Reading a Nanobody Interface on the Protein PatD

The target is PatD, a heterocyst frequency control protein from Cyanobacteriota; the sequence shown may be one domain of it. Heterocysts are the specialized nitrogen-fixing cells of some cyanobacteria.

Target sequence: MLPLSYRERYQVFLETLKQLQEHLHTDFNPKQLKAIFSQLQAQFQEEIMSLTGEELTGETRSRWQSSQTEVHRMMRLLQNDMMFLQTSRSSQTSQQRLTTVRDRVGKLIDFADAFTKE

The site is almost entirely helical. One stretch runs from target Leu4 to Glu46, offering acidic residues (Glu8, Glu15, Glu22, Glu46), basic ones (Lys31, Lys34) and a small nonpolar patch around Ala35 and Ile36.

The binder is a nanobody, numbered sequentially along the chain.

Starting design: QVKLEESGGGSVQAGGSLRLSCAASGHIYMILQMGWFRQVPGKEREGVARILTPSGYKWYADSVRDRFTISQDNAKNTVYLQMNSLKLEDTAIYYCTLRAVLEDDDGEVYRVWGQGTQVTVSS

Modelled complex:
Amino acid sequence: MLPLSYRERYQVFLETLKQLQEHLHTDFNPKQLKAIFSQLQAQFQEEIMSLTGEELTGETRSRWQSSQTEVHRMMRLLQNDMMFLQTSRSSQTSQQRLTTVRDRVGKLIDFADAFTKE
Amino acid sequence: QVKLEESGGGSVQAGGSLRLSCAASGHIYMILQMGWFRQVPGKEREGVARILTPSGYKWYADSVRDRFTISQDNAKNTVYLQMNSLKLEDTAIYYCTLRAVLEDDDGEVYRVWGQGTQVTVSS
């Protein structure tokens, strides 16, 4: 359904999302998490936001545009969550932020995975 | 400071092969990605191949898929590009690049570029 070039860009994005997810569930390391998230942001800006949808038509274009808008919104929200996670001093606040971050990463994985499939 | 040392470029006839190497040195905390871009004069740089670390996931541009192979030597912070069945359109300056966090940084990711190596394919 999506062009191969689109699916491959989402596959790269998906792999970095999975790496981020893994580090959120193992021994937490803020420096590593920041590094992986910075890579994810760069991939989003360079590979995903550069997709124009000009090659897409009909329902495929409409579905893609709607989902891309959601991916963009979730990336902005995730950026805020990551910033708050890095500044939290309370273990309860940190756990609440971590739960939110994990959920948002999971949803981004679902979007990216759908775009890698035909 | 991170340095990239590229080697292996040169001239080859169409259908031939070349192998590019790129070694990273410096105070690196974590490498997130290594890869290759290429640039034809008058055009923007384009991605050729990359490998994500530590997962080992490899990506290739459609124009080089099945002809080029990226690989790495983790112990040496080195990435290789095996280029087979070269075509005239593969003529370009090939740039090694990486994304890494340095030992003394607070997790900020830097993109580092090599000086580039010329690959020329002739008929």
């Amino acid at each position: 359904m999506l062009p191969l070039s689109y699916r491959e860009r989402y596959q790269v994005f998906l792999e970095t999302l999975k790496q981020l997810q893994e580090h959120l569930h193992t021994d937490f390391n803020p420096k590593q998490l920041k590094a992986i998230f910075s890579q994810l942001q760069a991939q989003f800006q360079e590979e995903i936001m550069s997709l124009t949808g000009e090659e897409l038509t009909g329902e495929t274009r409409s579905r893609w545009q709607s989902s891309q808008t959601e991916v963009h919104r979730m990336m902005r929200l995730l950026q805020n969550d990551m910033m708050f996670l890095q500044t939290s001093r309370s273990s309860q606040t940190s756990q609440q932020r971590l739960t939110t971050v994990r959920d948002r990463v999971g949803k981004l994985i679902d979007f990216a995975d759908a775009f890698t499939k035909e | 400071q991170v340095k990239l040392e590229e080697s292996g470029g040169g001239s080859v006839q169409a259908g031939g092969s070349l192998r590019l190497s790129c070694a990273a040195s410096g105070h690196i905390y974590m490498i997130l990605q290594m890869g290759w871009f290429r640039q034809v004069p008058g055009k923007e740089r384009e991605g050729v191949a990359r490998i994500l670390t530590p997962s080992g996931y490899k990506w290739y541009a459609d124009s080089v898929r099945d002809r080029f192979t990226i690989s790495q030597d983790n112990a040496k912070n080195t990435v290789y590009l095996q280029m087979n069945s070269l075509k005239l359109e593969d003529t370009a300056i090939y740039y090694c690049t990486l994304r890494a966090v340095l030992e003394d940084d607070d997790g900020e990711v830097y993109r580092v570029w090599g000086q580039g190596t010329q690959v020329t394919v002739s008929s």

In the starting model, CDR1 places Tyr29 on target Lys31 and Gln32, and Leu32 on Ala35 and Gln39. CDR2 lays Tyr57 and Trp59 along the target's first helix. CDR3 adds charge pairs, including Arg99 and Arg111 with target Glu46. Nothing here has been made or tested in a laboratory: structures and binding outcomes alike are computed.

Each design below is compared with the working design, the best so far.

1. Q: Does the Tyr29Phe + Asp105Glu design, edited in CDR1 and CDR3, still hold onto the target as well as before?
A: Yes, about as well, by prediction; the working design stays as it is. Phe29 still packs on target Lys31 and Gln32, and residue 105 still hydrogen-bonds to Lys31 through its backbone. Arg111 loses its salt bridge with target Glu46. The Tyr29 hydroxyl makes no listed contact in the working design, which may be why its removal costs little.

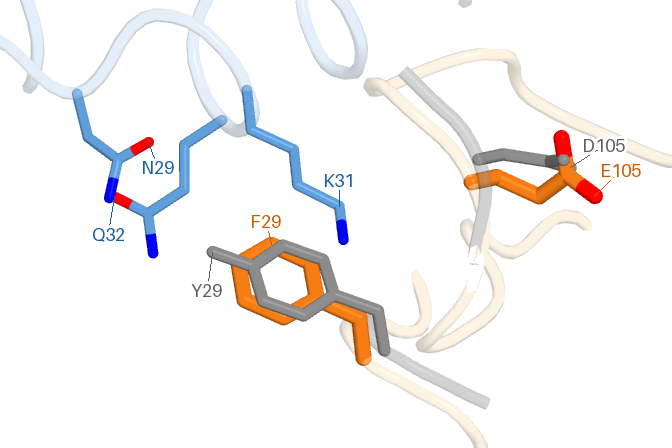
Tyr29Phe and Asp105Glu near target Asn29, Lys31 and Gln32, with the old side chain gray, the new one orange and the target's residues blue. Here and below, any dashes link polar atoms that lie close in one sampled model; the discussion ignores those that don't recur across predictions.

2. Q: How does the Pro54Ile + Tyr57Ile design, with two CDR2 edits, stack up against the working design on binding?
A: Far behind it, by prediction, so the edits are dropped. Tyr57 packs on target Gln11, Val12 and Glu15, while Pro54 only grazes Gln19. With both changed, the model finds no reliable placement, so new contacts cannot be read. Isoleucine lacks tyrosine's aromatic ring, a likely loss at position 57, though the pair is not separated.

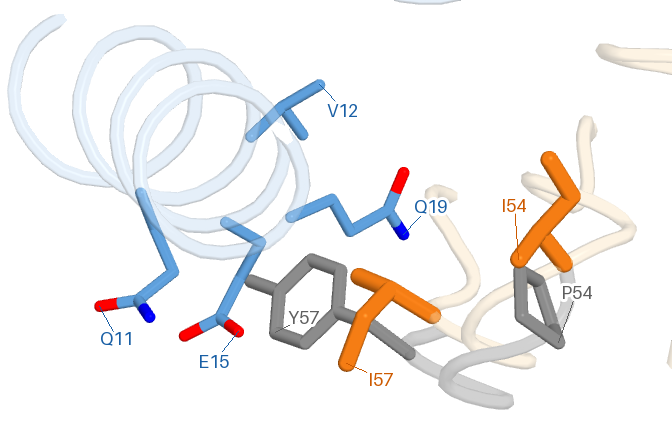
Tyr57Ile and Pro54Ile near target Gln11, Val12, Glu15 and Gln19.

3. Q: Is Pro54Val + Tyr57Asp, at the same two CDR2 positions, an upgrade over the working design for binding?
A: No, it's a large predicted downgrade, and the working design stands. The same Tyr57 packing against target Gln11, Val12 and Glu15 is at stake, and again no dependable pose emerges. Aspartate, too, lacks the aromatic ring, which probably matters here, but Pro54Val may share the blame.

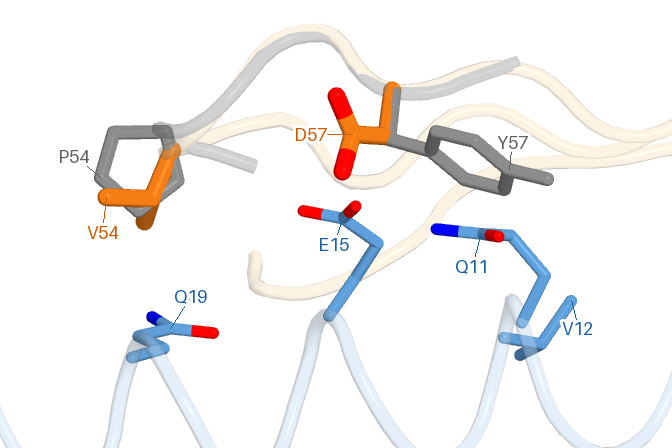
Tyr57Asp and Pro54Val near target Gln11, Val12, Glu15 and Gln19, with the variant laid onto the earlier design's pose.

4. Q: Is binding to the target worse or better with Leu32Lys + Asp106Glu, one edit in CDR1 and one in CDR3?
A: Much worse, by prediction; neither edit is kept. Leu32 packs on target Ala35 and Gln39. Asp106 pairs its charge with target Lys34 and also hydrogen-bonds to it through the backbone. The edited complex cannot be placed with confidence. Glutamate keeps the negative charge at 106, so the likelier problem is a charged lysine facing nonpolar Ala35.

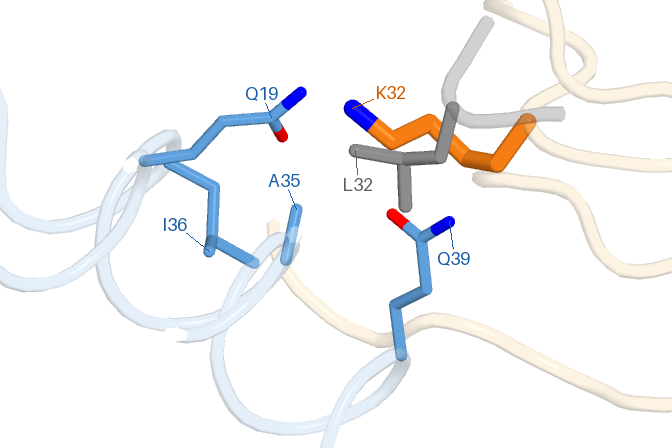
Leu32Lys near target Gln19, Ala35, Ile36 and Gln39.

5. Q: Will Leu102Lys + Arg111Glu, both in CDR3, let the binder engage the target more strongly?
A: No, far less strongly, the prediction says, and the working design is unchanged. Leu102 lightly touches target Lys31, and Arg111 forms a salt bridge with target Glu46. The model offers no trustworthy arrangement for the edited pair. Both edits bring like charges together, lysine toward Lys31 and glutamate toward Glu46, which plausibly explains the loss without showing which matters more.

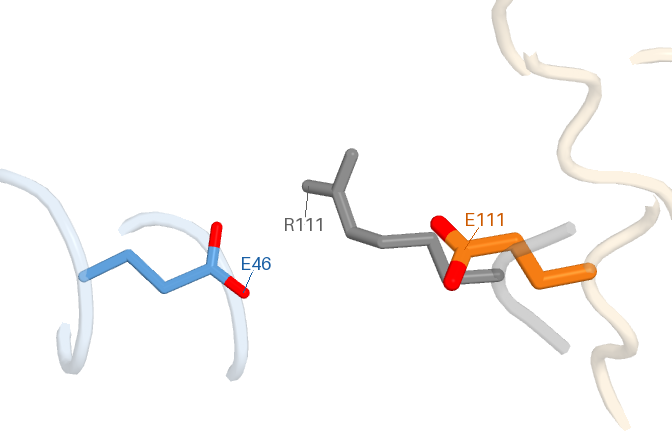
Arg111Glu near target Glu46.

6. Q: Does Leu32Met + Leu102Met, in CDR1 and CDR3, damage binding to the target?
A: It doesn't; predicted binding improves, and this becomes the working design. Met32 keeps target Ala35 and Gln39 and adds Ile36. Met102 gains a backbone hydrogen bond to Lys31. Elsewhere, Arg99 now packs on target Ala42 and Val109 gains a backbone hydrogen bond to Ser38, while Asp106 loses its backbone bond to Lys34. Methionine's long, nonpolar side chain may suit the patch at 32, but the two edits are not isolated.

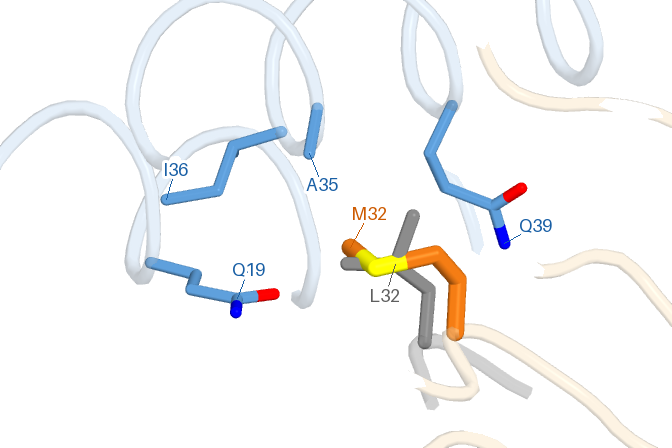
Leu32Met near target Gln19, Ala35, Ile36 and Gln39.

7. Q: Does the Met32Ser + Trp59His design, edited in CDR1 and CDR2, still hold onto the target as well as before?
A: No, it is predicted to hold on far less well, so Met32 and Trp59 stay. Met32 covers target Ala35, Ile36 and Gln39; Trp59 packs on Glu8. The edited version has no reliable pose. Both replacements are smaller and more polar, so lost nonpolar surface is a reasonable explanation, shared between them.

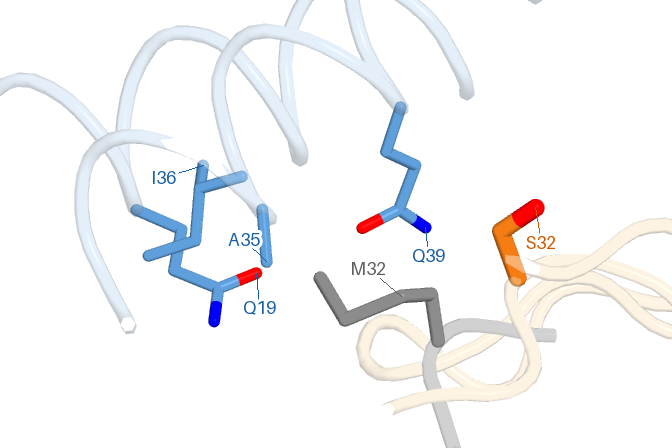
Met32Ser near target Gln19, Ala35, Ile36 and Gln39.

8. Q: How does the Tyr29Phe + Tyr57Arg + Asp106Trp + Gly107Asp design, edited in all three CDRs, stack up against the working design on binding?
A: Far behind it, by prediction; all four edits are dropped. Tyr29 packs on target Lys31 and Gln32, and Tyr57 on Gln11, Val12 and Glu15. Asp106 pairs with Lys34, and Gly107 shares a backbone-to-backbone hydrogen bond with Ala35. None of these can be traced in the edited model. Tryptophan cannot replace the negative charge facing Lys34, one possible cause among several.

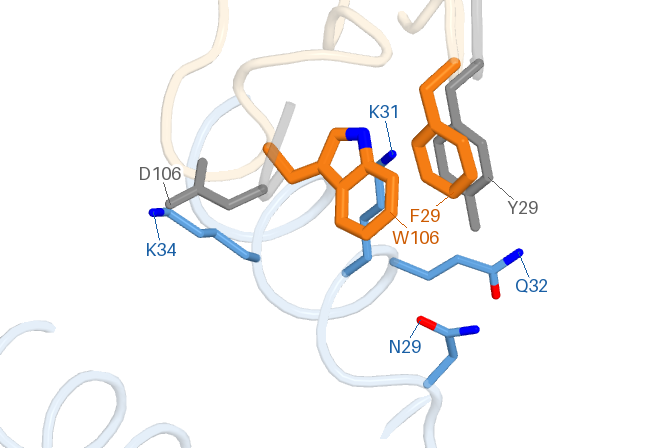
Asp106Trp and Tyr29Phe near target Asn29, Lys31, Gln32 and Lys34, with the variant laid onto the earlier design's pose.

9. Q: Is Pro54Tyr + Gly107Tyr, in CDR2 and CDR3, an upgrade over the working design for binding?
A: Yes, a large one by prediction, and it becomes the working design. Where Pro54 only grazed target Gln19, Tyr54 packs on Gln19 and His23 and hydrogen-bonds to Glu22. Tyr107 gives up glycine's backbone bond with Ala35 but packs on Lys31 and Lys34 and hydrogen-bonds to Lys31. Asp106 regains its backbone bond to Lys34. In exchange, Met32 leaves Ala35, and residues 102 and 103 lose backbone bonds to Lys31. Two large aromatic side chains probably add more than these losses remove; their shares are unknown.

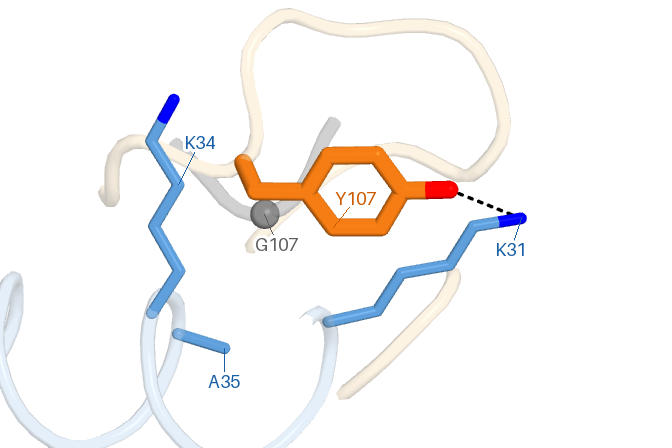
Gly107Tyr near target Lys31, Lys34 and Ala35.

10. Q: Is binding to the target worse or better with Met32Phe + Arg50Leu + Lys58Thr + Glu103Asp, spread over the three CDRs?
A: Better, by prediction, and all four edits are carried forward. Phe32 packs on target Ala35 as well as Ile36 and Gln39. Leu50 gives up arginine's salt bridge with Glu47 and barely meets Val12. Positions 58 and 103 have no steady contact before or after. Nearby, Met30 reaches Ile36, Ser55 hydrogen-bonds to Glu15 and Asp104 packs on Lys31, while Gln33, Tyr57 and Asp106 each lose one contact. Phenylalanine's broad nonpolar ring may help at 32, but no edit is isolated.

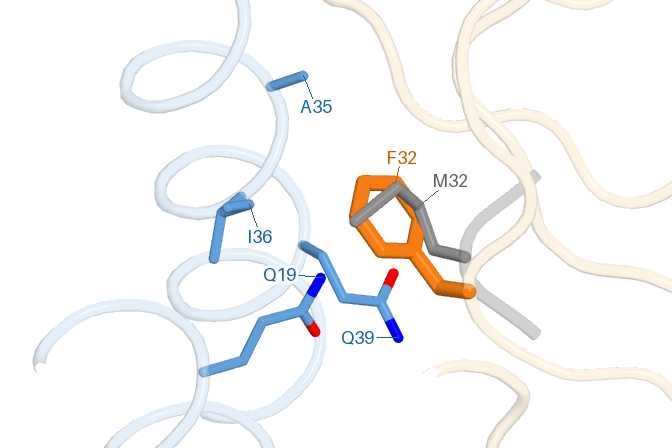
Met32Phe near target Gln19, Ala35, Ile36 and Gln39.

11. Q: Will Phe32Tyr + Leu52Glu + Val101Ala + Asp104Ser, again across the three CDRs, let the binder engage the target more strongly?
A: No, far less strongly, by prediction; the working design stays. Phe32 sits on target Ala35, Ile36 and Gln39, Leu52 on Val12 and Glu15, and Val101 on Ala35, while Asp104 forms a salt bridge with Lys31. The edited model has no settled pose. Glutamate at 52 would bring negative charge toward Glu15, a plausible but unproven main cause.

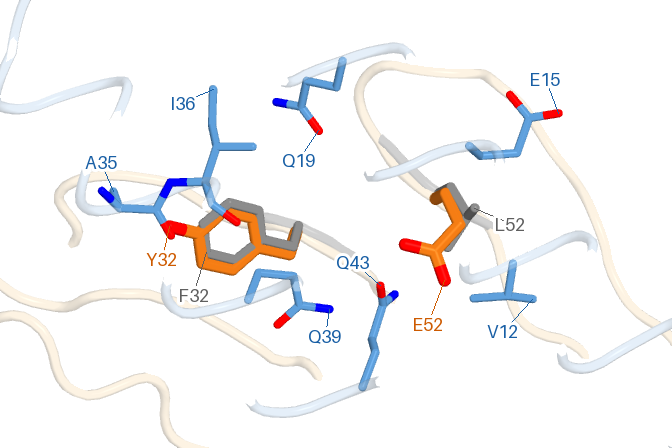
Phe32Tyr and Leu52Glu near target Val12, Glu15, Gln19, Ala35, Ile36, Gln39 and Gln43, with the variant laid onto the earlier design's pose.

12. Q: Does Tyr54Gln + Tyr107Gly, in CDR2 and CDR3, damage binding to the target?
A: It does; predicted binding suffers badly, and both tyrosines stay. Gln54 keeps target Gln19 but loses Glu22 and His23. Gly107 merely brushes Lys34, Ala35 and Ser38, where Tyr107 packs on Lys31, Lys34 and Ala35 and makes a backbone hydrogen bond to Ser38. Ser55 and Asp104 also lose their contacts with Glu15 and Lys31. New hydrogen bonds from Arg99 to Gln39 and from Val109's backbone to Ser38 do not appear to compensate for the missing aromatic surface.

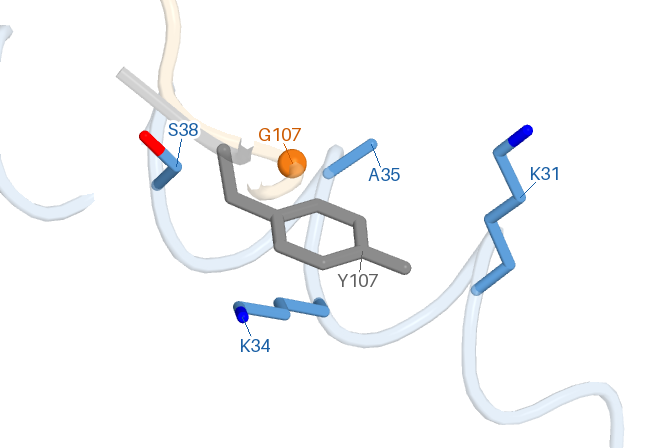
Tyr107Gly near target Lys31, Lys34, Ala35 and Ser38.

13. Q: Does the Tyr54Lys + Tyr107Thr design, at the same two positions, still hold onto the target as well as before?
A: No, it is predicted to hold on far less well, and the edits are dropped. Lys54 packs on target Gln19 and gains a salt bridge with Glu22, but loses His23. Thr107 keeps Lys34, Ala35 and the backbone bond to Ser38, but not Lys31. Ser55 loses its bond to Glu15. The new charge pair seems unable to repay the loss of two aromatic rings.

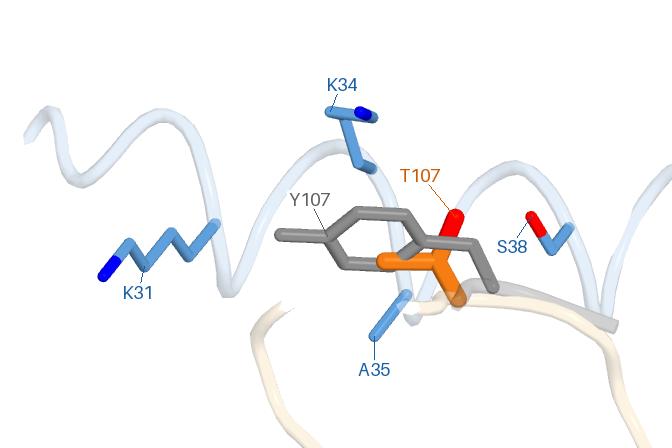
Tyr107Thr near target Lys31, Lys34, Ala35 and Ser38.

14. Q: How does the Met30Lys + Ser55Tyr + Arg99Gln + Tyr107Gln design, edited in all three CDRs, stack up against the working design on binding?
A: Far behind it, by prediction, so nothing changes. Met30 packs on target Gln32 and Ile36, Ser55 hydrogen-bonds to Glu15, Arg99 pairs with Glu46, and Tyr107 covers Lys31, Lys34 and Ala35. No reliable pose shows what replaces them. Glutamine at 99 lacks the positive charge facing Glu46, which may contribute, but four edits together hide the main cause.

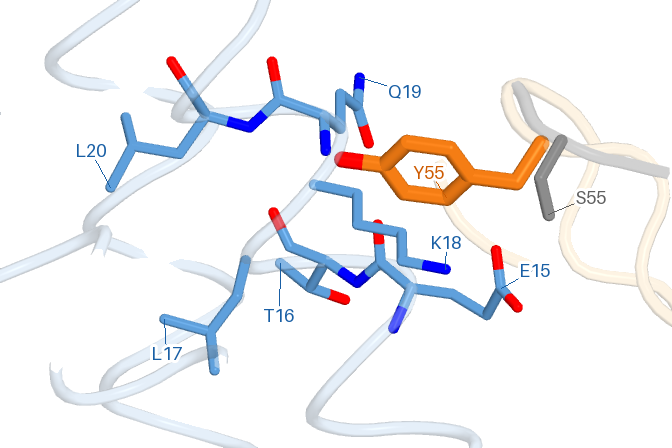
Ser55Tyr near target Glu15, Thr16, Leu17, Lys18, Gln19 and Leu20.

15. Q: Is Tyr29Phe + Tyr54Gln + Arg99Ser + Arg111Lys, again across the three CDRs, an upgrade over the working design for binding?
A: No, it's a predicted downgrade, plain rather than large, and the working design stays. Phe29 keeps its packing on target Lys31, Gln32 and Ala35 but loses the tyrosine side chain's hydrogen bond to the backbone of Gln32. Gln54 retains only Gln19, Ser99 barely reaches Gln39, and Ser55 loses Glu15. Position 111 has no steady contact either way. Serine cannot pair with Glu46 as arginine does, a likely part of the cost.

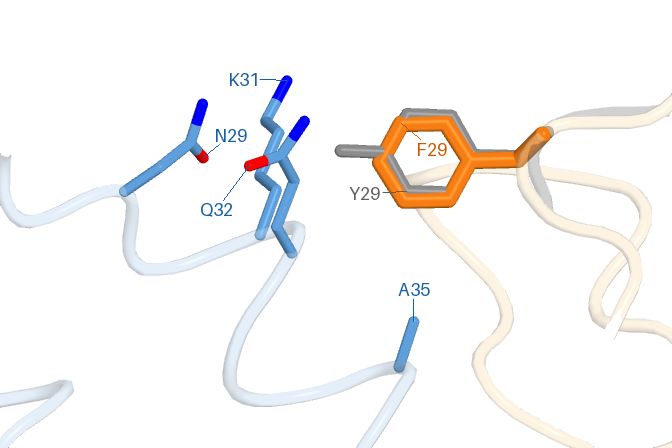
Tyr29Phe near target Asn29, Lys31, Gln32 and Ala35.

16. Q: Is binding to the target worse or better with Tyr54Gln + Arg99Glu, in CDR2 and CDR3?
A: Much worse, by prediction; neither edit is kept. Gln54 again holds only target Gln19, and Ser55 again loses Glu15. Glu99 hydrogen-bonds to Gln39 but sits close to Glu46, where arginine had formed a salt bridge. Like charges there probably add to the damage, alongside the loss of Tyr54.

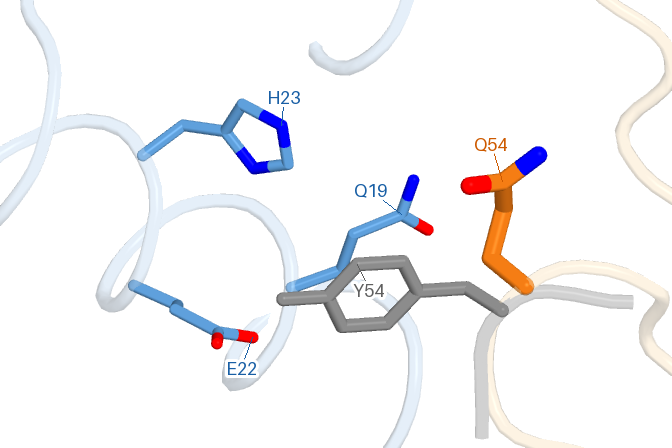
Tyr54Gln near target Gln19, Glu22 and His23.

The overall best is the working design from the tenth comparison, predicted to bind far better than the start. It carries Phe32, Leu50, Tyr54, Thr58, Met102, Asp103 and Tyr107.

Final design: QVKLEESGGGSVQAGGSLRLSCAASGHIYMIFQMGWFRQVPGKEREGVALILTYSGYTWYADSVRDRFTISQDNAKNTVYLQMNSLKLEDTAIYYCTLRAVMDDDDYEVYRVWGQGTQVTVSS

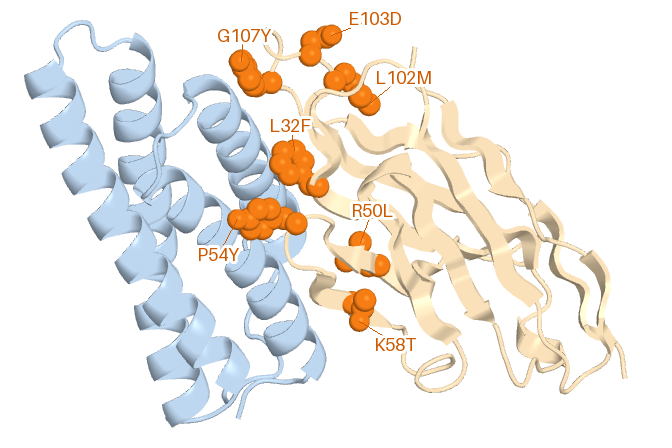
The whole final complex, target pale blue and binder pale orange, with the side chains that differ from the start as orange spheres.

What this target wants from a binder

The predictions favor a nonpolar side chain at binder position 32, against target Ala35 and Ile36. Methionine and then phenylalanine appear in improved designs; lysine, serine and tyrosine appear in failed ones, always with other edits.

They also favor tyrosine at 54, 57 and 107. Tyr54 covers target Gln19, Glu22 and His23, Tyr57 lies on Gln11 and Glu15, and Tyr107 spans Lys31, Lys34 and Ala35. Every replacement tried for these tyrosines accompanies a loss. Position 29 is more forgiving: phenylalanine is level in one pairing.

Charge should complement the target. Arginine at 99 suits Glu46, and aspartate at 104 suits Lys31. Leu52 and Trp59 look worth keeping, on thinner evidence.

The predictions advise against like charges near Glu46 or Lys31, and against trading aromatic surface for a lone charge pair. Since no edit was tried alone, these are leanings, not proofs.